User: The target is the bacterial nucleoid-associated protein FOJ82_15295.

Target sequence: MFEGLDMNALMEQAQKLQADMLKAQQEQAAKTFEGDAGGGLVKVTVSGSGELTDVQIKPEACDPDDTETLAALIIAAFRTAKEQADDAMKAGMPDMPQMPGMPGAPGGIGF

Starting nanobody, numbered sequentially along the chain: EVQLVESGGGVVQPGGSLRLSCVASRIDVSRVIMAWYRQTPGNQRDWLATIIAKGRLFYADSVKGRFTVSRDNAKNTVYLQMNSLRPEDTALYYCRDVTNDYWGQGTLVTVSS

Predicted structure:
Amino acid sequence: MFEGLDMNALMEQAQKLQADMLKAQQEQAAKTFEGDAGGGLVKVTVSGSGELTDVQIKPEACDPDDTETLAALIIAAFRTAKEQADDAMKAGMPDMPQMPGMPGAPGGIGF
Amino acid sequence: EVQLVESGGGVVQPGGSLRLSCVASRIDVSRVIMAWYRQTPGNQRDWLATIIAKGRLFYADSVKGRFTVSRDNAKNTVYLQMNSLRPEDTALYYCRDVTNDYWGQGTLVTVSS
């Protein structure tokens, strides 16, 4: 028996969570994150949504006989920037209240 | 399992020298990008030097002229020669396989009177 369960209060909590999540996503998408590799030979910029938006390559990284090194540097720089974006997303997400019967929760049924 | 093991850290007086070693297993140091970093408590790891697969070397301005990276492919080992050490060089020193994102456990360098 769910004593004290109020469907109006649960719906208001769900609506506030949805609004907080949307706001957090919008604020996150406006951020940018940089990663570098090789001591700045390659710098990559990733948006808060994880989109690659810029790659800056120093001439010292450009060797036509060694394209594998440049590719590895780009991947390493992107990895760094993507981790920062992911970490920032976790830090900016609103707390998830535990509510019985909430859609997507363990044991919950969608509205 | 890739393993990077740093050694050669210790206590040295200002102006002294140390040579750090990074022995790799299960990767070939001649085919990857290897780098040295250092870290003081409460701070991010600072990049110091990089050696790319073809052997070109890159240094942070803070250590250029004092630190030298070298590689011995037969021993699968990367070295960091540190000369003219200063108290601000006191840190935990790490080697890293940048290509595959593996880190060693670090070796402590203390520069003090």
């Amino acid at each position: 028996m769910f004593e004290g369960l109020d469907m109006n209060a649960l719906m208001e909590q769900a609506q506030k969570l949805q609004a907080d999540m949307l706001k957090a996503q919008q604020e996150q998408a406006a951020k940018t994150f940089e990663g570098d590799a090789g001591g700045g030979l390659v710098k990559v910029t990733v948006s808060g949504s994880g989109e690659l938006t810029d790659v800056q390559i120093k001439p010292e990284a450009c060797d036509p006989d060694d394209t594998e090194t440049l590719a590895a540097l780009i991947i390493a720089a992107f990895r760094t920037a993507k981790e920062q974006a992911d970490d920032a997303m976790k830090a900016g997400m609103p707390d998830m209240p535990q509510m019985p019967g909430m859609p997507g929760a363990p044991g919950g049924i969608g509205f | 399992e890739v393993q990077l093991v740093e050694s050669g850290g210790g206590v040295v007086q200002p102006g002294g020298s140390l040579r750090l070693s990074c022995v790799a297993s299960r990767i070939d140091v001649s085919r990857v990008i290897m780098a040295w970093y250092r870290q003081t408590p409460g701070n991010q790891r600072d990049w110091l030097a990089t050696i790319i697969a073809k052997g070109r070397l890159f240094y942070a301005d803070s250590v250029k002229g004092r630190f030298t990276v070298s590689r011995d492919n037969a021993k699968n080992t990367v070295y960091l020669q540190m000369n003219s050490l200063r108290p601000e060089d006191t840190a935990l020193y790490y080697c890293r396989d940048v290509t595959n994102d593996y880190w060693g456990q670090g070796t402590l360098v203390t520069v003090s009177s």

Advisor: Every structure and outcome here comes from computer prediction, and none is confirmed by experiment.

User: Is D to Y at position 101, in the binder's CDR3, worth synthesizing for tighter binding?

Advisor: D101 rests against the target's R79, close to the like-charged E83. No, this candidate is predicted to bind worse. It has no reliable pose, so poor fit of the bulky ring is only a guess.

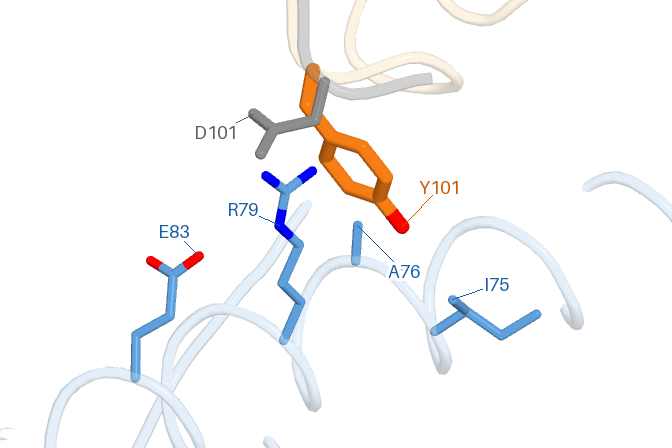
D to Y at position 101 near the target's R79 and E83, with old side chains gray, new ones orange and target residues blue. Throughout, dashed lines are the polar contacts of just the one model drawn; the text counts only contacts that most of the models share.

User: Would K to N at position 54, in CDR2, mature affinity?

Advisor: K54 hydrogen-bonds to the target's D65 backbone and leans on D66. No, predicted affinity erodes sharply, and the placement becomes uncertain. The starting arrangement may depend on lysine's reach toward this acidic loop.

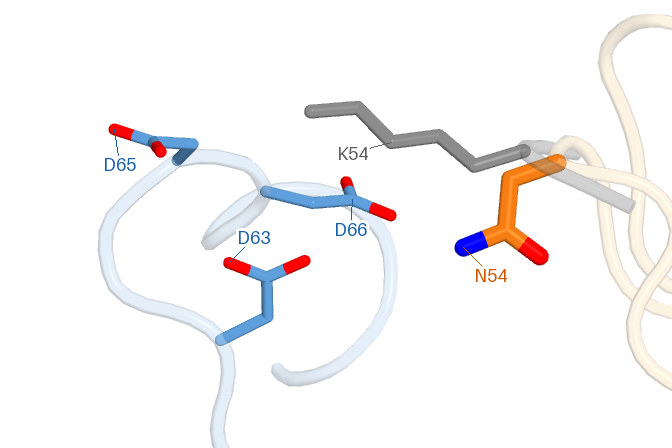
K to N at position 54, with the target's D63, D65 and D66.

User: What happens with I to T at position 52 plus T to W at position 99?

Advisor: I52 sits against the target's T69, while T99 grazes A72 and R79. Predicted affinity falls steeply. Without a dependable pose, neither mutation can be singled out.

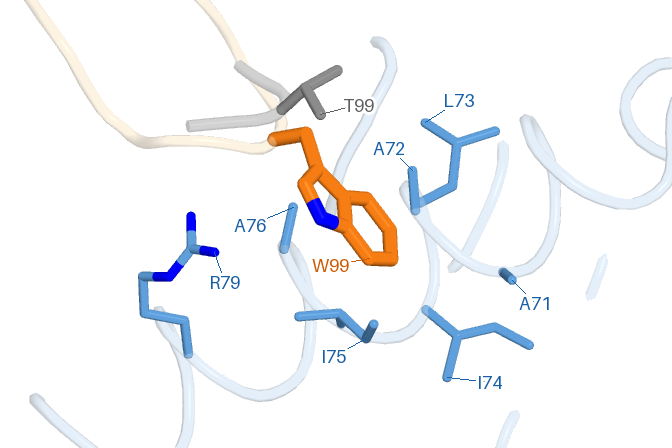
T to W at position 99, overlaid on the earlier pose near the target's A72, A76 and R79.

User: Is I to T at position 33 with D to E at position 101 worth making?

Advisor: I33, in CDR1, contacts the target's L73, and D101 lies by R79 and E83. No, predicted binding is much worse, with no clear pose. Threonine may weaken a hydrophobic contact, while glutamate keeps the negative charge.

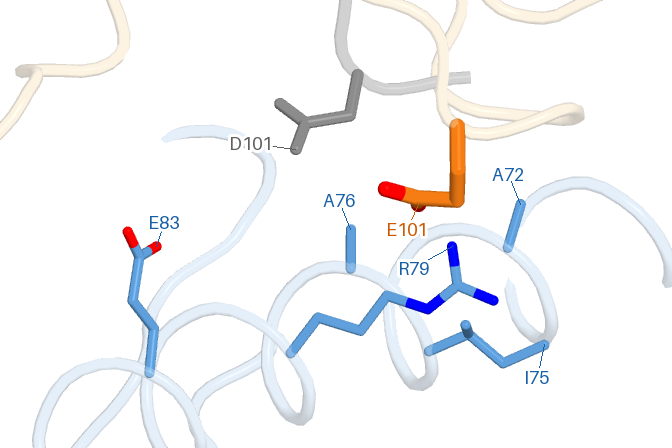
D to E at position 101, with the target's R79 and E83.

User: Do K to N at position 54, L to I at position 57 and T to W at position 99 mature affinity?

Advisor: K54 meets the target's D65 and D66, L57 has no consistent contact, and T99 brushes A72 and R79. No, computed affinity erodes badly. The pose is unresolved, and the mutation at 54 already causes a large loss alone in this background.

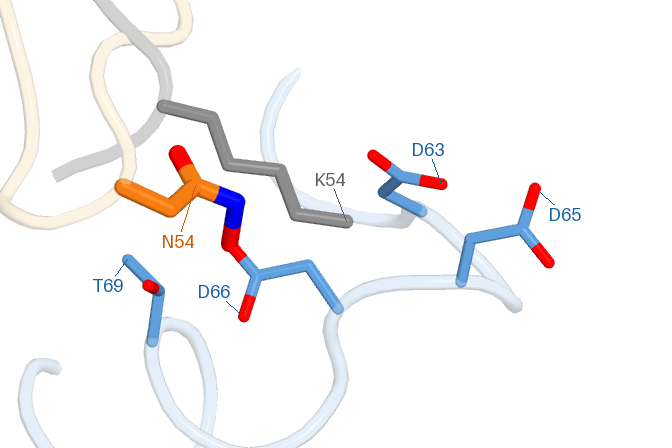
K to N at position 54, with the target's D65, D66 and T69.

User: What about K to N at position 54, T to W at position 99 and D to N at position 101?

Advisor: The original residues touch the target's D65 and D66, A72 and R79, and R79, respectively. Expected affinity drops heavily, again without a trustworthy pose. Any benefit from neutralizing position 101 could be masked by its companions.

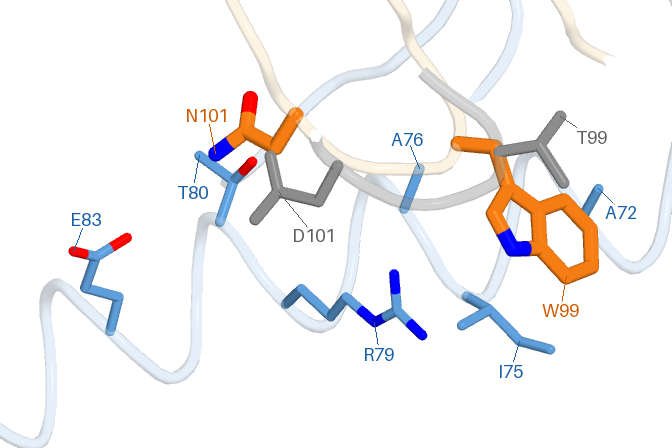
T to W at position 99 and D to N at position 101, near the target's R79 and E83.

User: Should I synthesize I to L at position 33, A to T at position 53 and K to R at position 54?

Advisor: I33 meets the target's L73, A53 skims T69, and K54 reaches D65 and D66. No, predicted binding is far worse. No settled pose explains why, and the starting design remains the current lead.

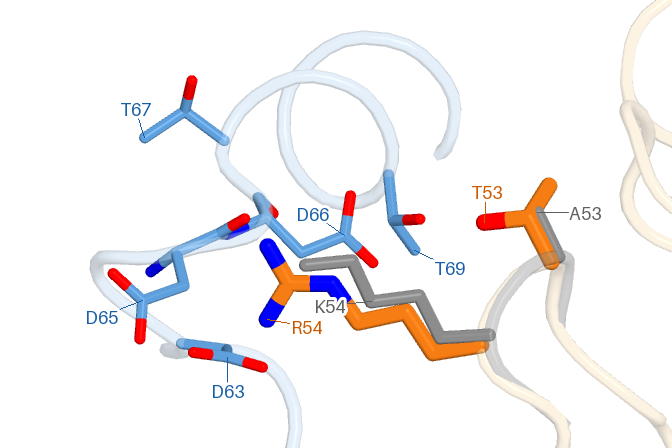
K to R at position 54 and A to T at position 53, overlaid on the earlier pose near the target's D66 and T69.

User: Would I to T at position 52, K to N at position 54 and V to E at position 98 mature affinity?

Advisor: I52 contacts the target's T69, K54 engages D65 and D66, and V98 grazes A76 and R79. Yes, predicted affinity improves, making this the current lead.

The binder shifts. N54 hydrogen-bonds to D66 and T69, E98 bonds to the G38 backbone, and T52 only brushes T69. The binder's R56 trades its E60 backbone bond for salt bridges with D63 and D66, and F58 gains contact with T69. Its R96 moves away from the like-charged R79, which D101 also stops touching. The new arrangement may explain why mutations from earlier losing candidates work here, though none earns individual credit.

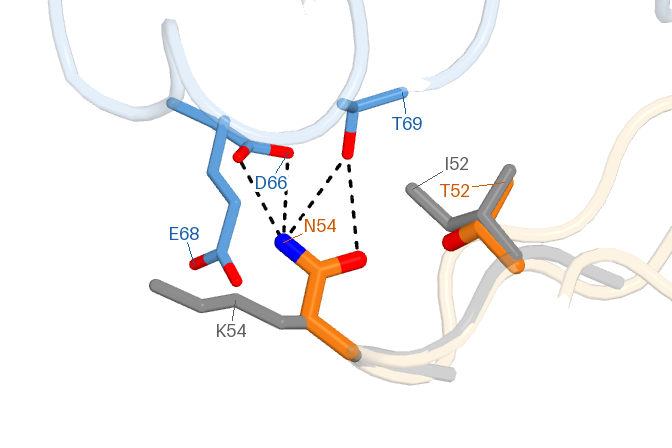
K to N at position 54 and I to T at position 52 near the target's D66 and T69, with the old binder overlaid on the new pose.

User: What happens with D to N at position 101 alone?

Advisor: D101 still sits near the target's negative E83. Predicted affinity rises, and this becomes the current lead. N101 hydrogen-bonds to E83, so the similarly sized amide probably turns repulsion into attraction.

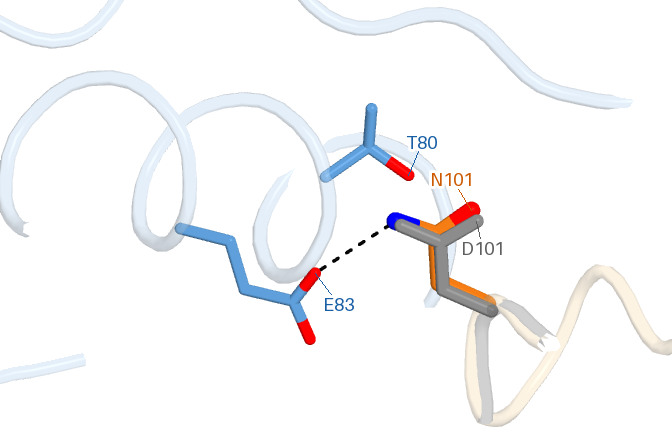
D to N at position 101, with the target's T80 and E83.

User: Is I to V at position 33, T to S at position 50 and T to I at position 52 worth synthesizing?

Advisor: I33 lies against the target's A72 and L73, T50 against G38, and T52 lightly against T69. No, modelled binding is much worse, with no convincing pose. Shortening two contacting side chains may loosen the fit, but the effects cannot be separated.

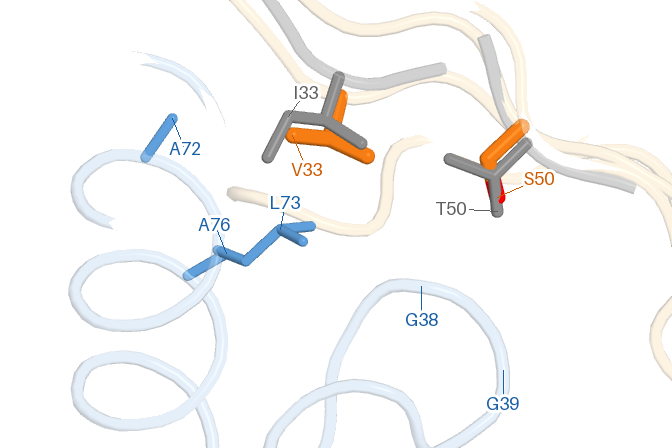
I to V at position 33 and T to S at position 50, near the target's G38, A72 and L73.

User: Is N to L at position 101 affinity-maturing?

Advisor: N101 hydrogen-bonds to the target's E83. No, predicted affinity stays about flat, so asparagine stays. Leucine nestles against R79, T80 and E83, while the binder's R96 loses a hydrogen bond to T80. Packing may offset the lost bonds, and both residues avoid a negative charge.

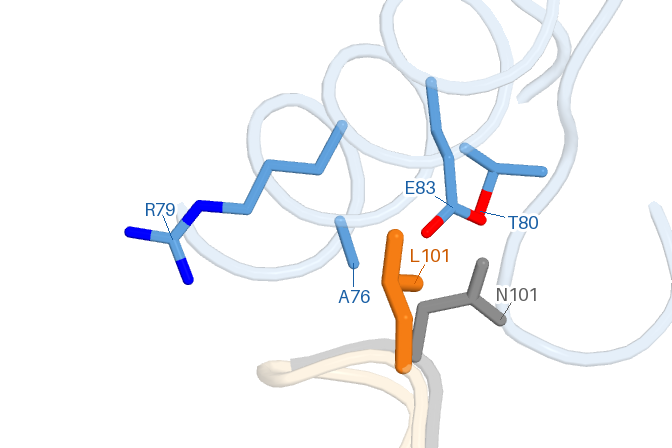
N to L at position 101, with the target's R79, T80 and E83.

User: How does affinity respond to T to P at position 52?

Advisor: T52 makes only glancing contact with the target's T69. Predicted affinity holds roughly steady, and the current lead stands. Proline sits more snugly on T69, while the binder's R56 swaps its D63 salt bridge for an E60 backbone bond. These changes may cancel out.

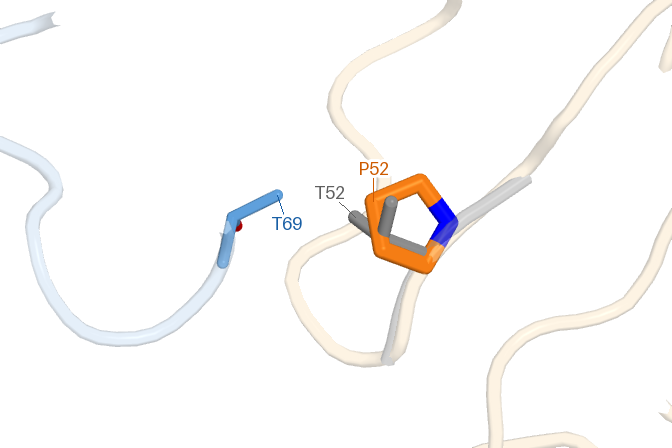
T to P at position 52, with the target's T69.

User: Is N back to K at position 54 worth making?

Advisor: N54 hydrogen-bonds to the target's D66 and T69. No, this is predicted to bind worse. Lysine forms a salt bridge with D66 but loses the T69 bond. The binder's F58 leaves T69 as T52 closes on it, and R56 exchanges D63 for the E60 backbone. In this pose, a short amide linking both partners seems to fit better than a long positive side chain.

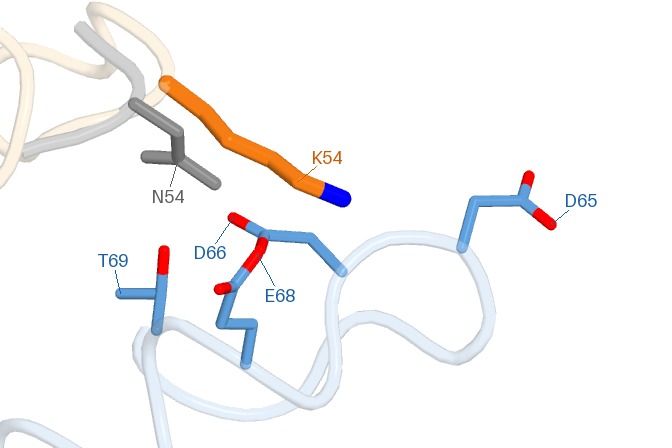
N to K at position 54, with the target's D66 and T69.

User: Would I to L at position 33 with L to I at position 57 mature affinity?

Advisor: I33 contacts the target's A72 and L73, and L57 has no lasting contact. Yes, predicted affinity improves, giving a new current lead. L33 touches the same pair, I57 still lacks a stable partner, and the binder's R56 gains an E60 backbone bond. Leucine might fit the helix better, but the contacts do not reveal which mutation helps.

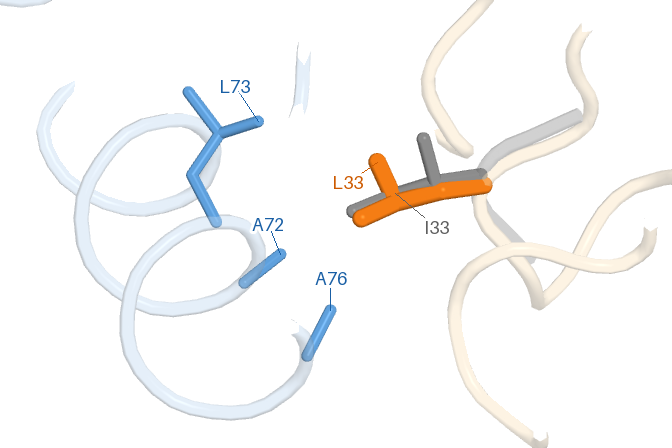
I to L at position 33, with the target's A72, L73 and A76.

User: What happens with R to N at position 56?

Advisor: R56 bonds to the target's E60 backbone and forms a salt bridge with D66. Predicted affinity falls, so arginine stays. N56 manages only a hydrogen bond to D66, probably lacking the reach and charge to hold both.

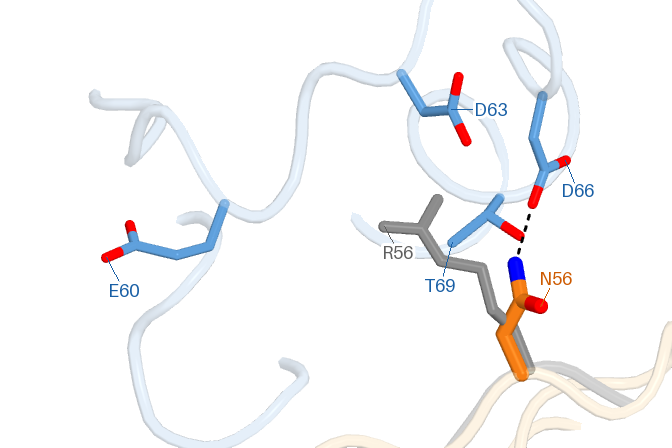
R to N at position 56, with the target's E60, D63 and D66.

User: Is L to Q at position 33 worth synthesizing?

Advisor: L33 rests on the target's A72 and L73. No, predicted binding is worse. Glutamine keeps both contacts and adds a hydrogen bond to the L73 backbone, but that probably cannot repay the cost of placing a polar group on a hydrophobic patch.

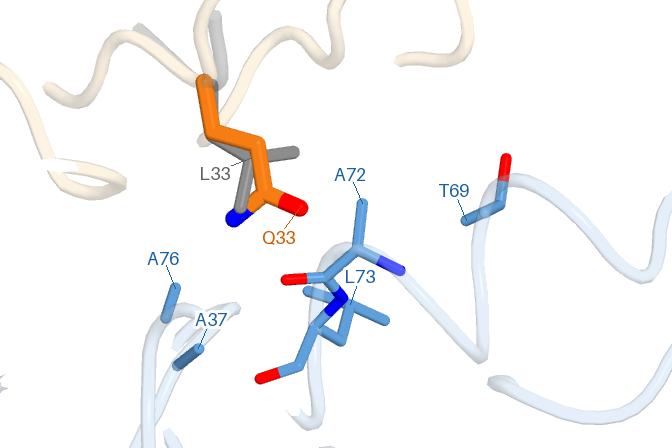
L to Q at position 33, with the target's A72 and L73.

User: Which design is best overall, and what does this target want?

Advisor: The current lead carries L33, T52, N54, I57, E98 and N101. It is predicted to bind far better than the start, with moderate confidence in its interface.

Final sequence: EVQLVESGGGVVQPGGSLRLSCVASRIDVSRVLMAWYRQTPGNQRDWLATITANGRIFYADSVKGRFTVSRDNAKNTVYLQMNSLRPEDTALYYCRDETNNYWGQGTLVTVSS

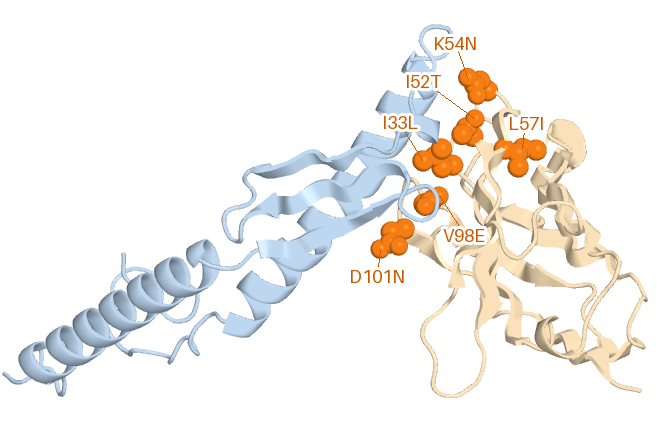
The final complex, with the target pale blue, the binder pale orange and side chains that differ from the start as orange spheres.

The predictions favor a hydrophobic residue such as leucine at binder position 33, against the target's A72 and L73. In CDR2 they favor a short amide at 54 linking D66 and T69, and a long positive side chain at 56 spanning E60 and D66. Position 101 prefers neutral asparagine or leucine beside E83, and 52 tolerates threonine or proline.

Other modelled contacts are not tested individually: the binder's W47 on G38 and G39, F58 on L41 and T69, E98 on A37 and G38, and T99 and N100 bonding to R79.

In this pose, the predictions argue against glutamine at 33, lysine at 54, asparagine at 56 and aspartate at 101. Tryptophan at 99 appears only in losing combinations, so its own effect remains uncertain.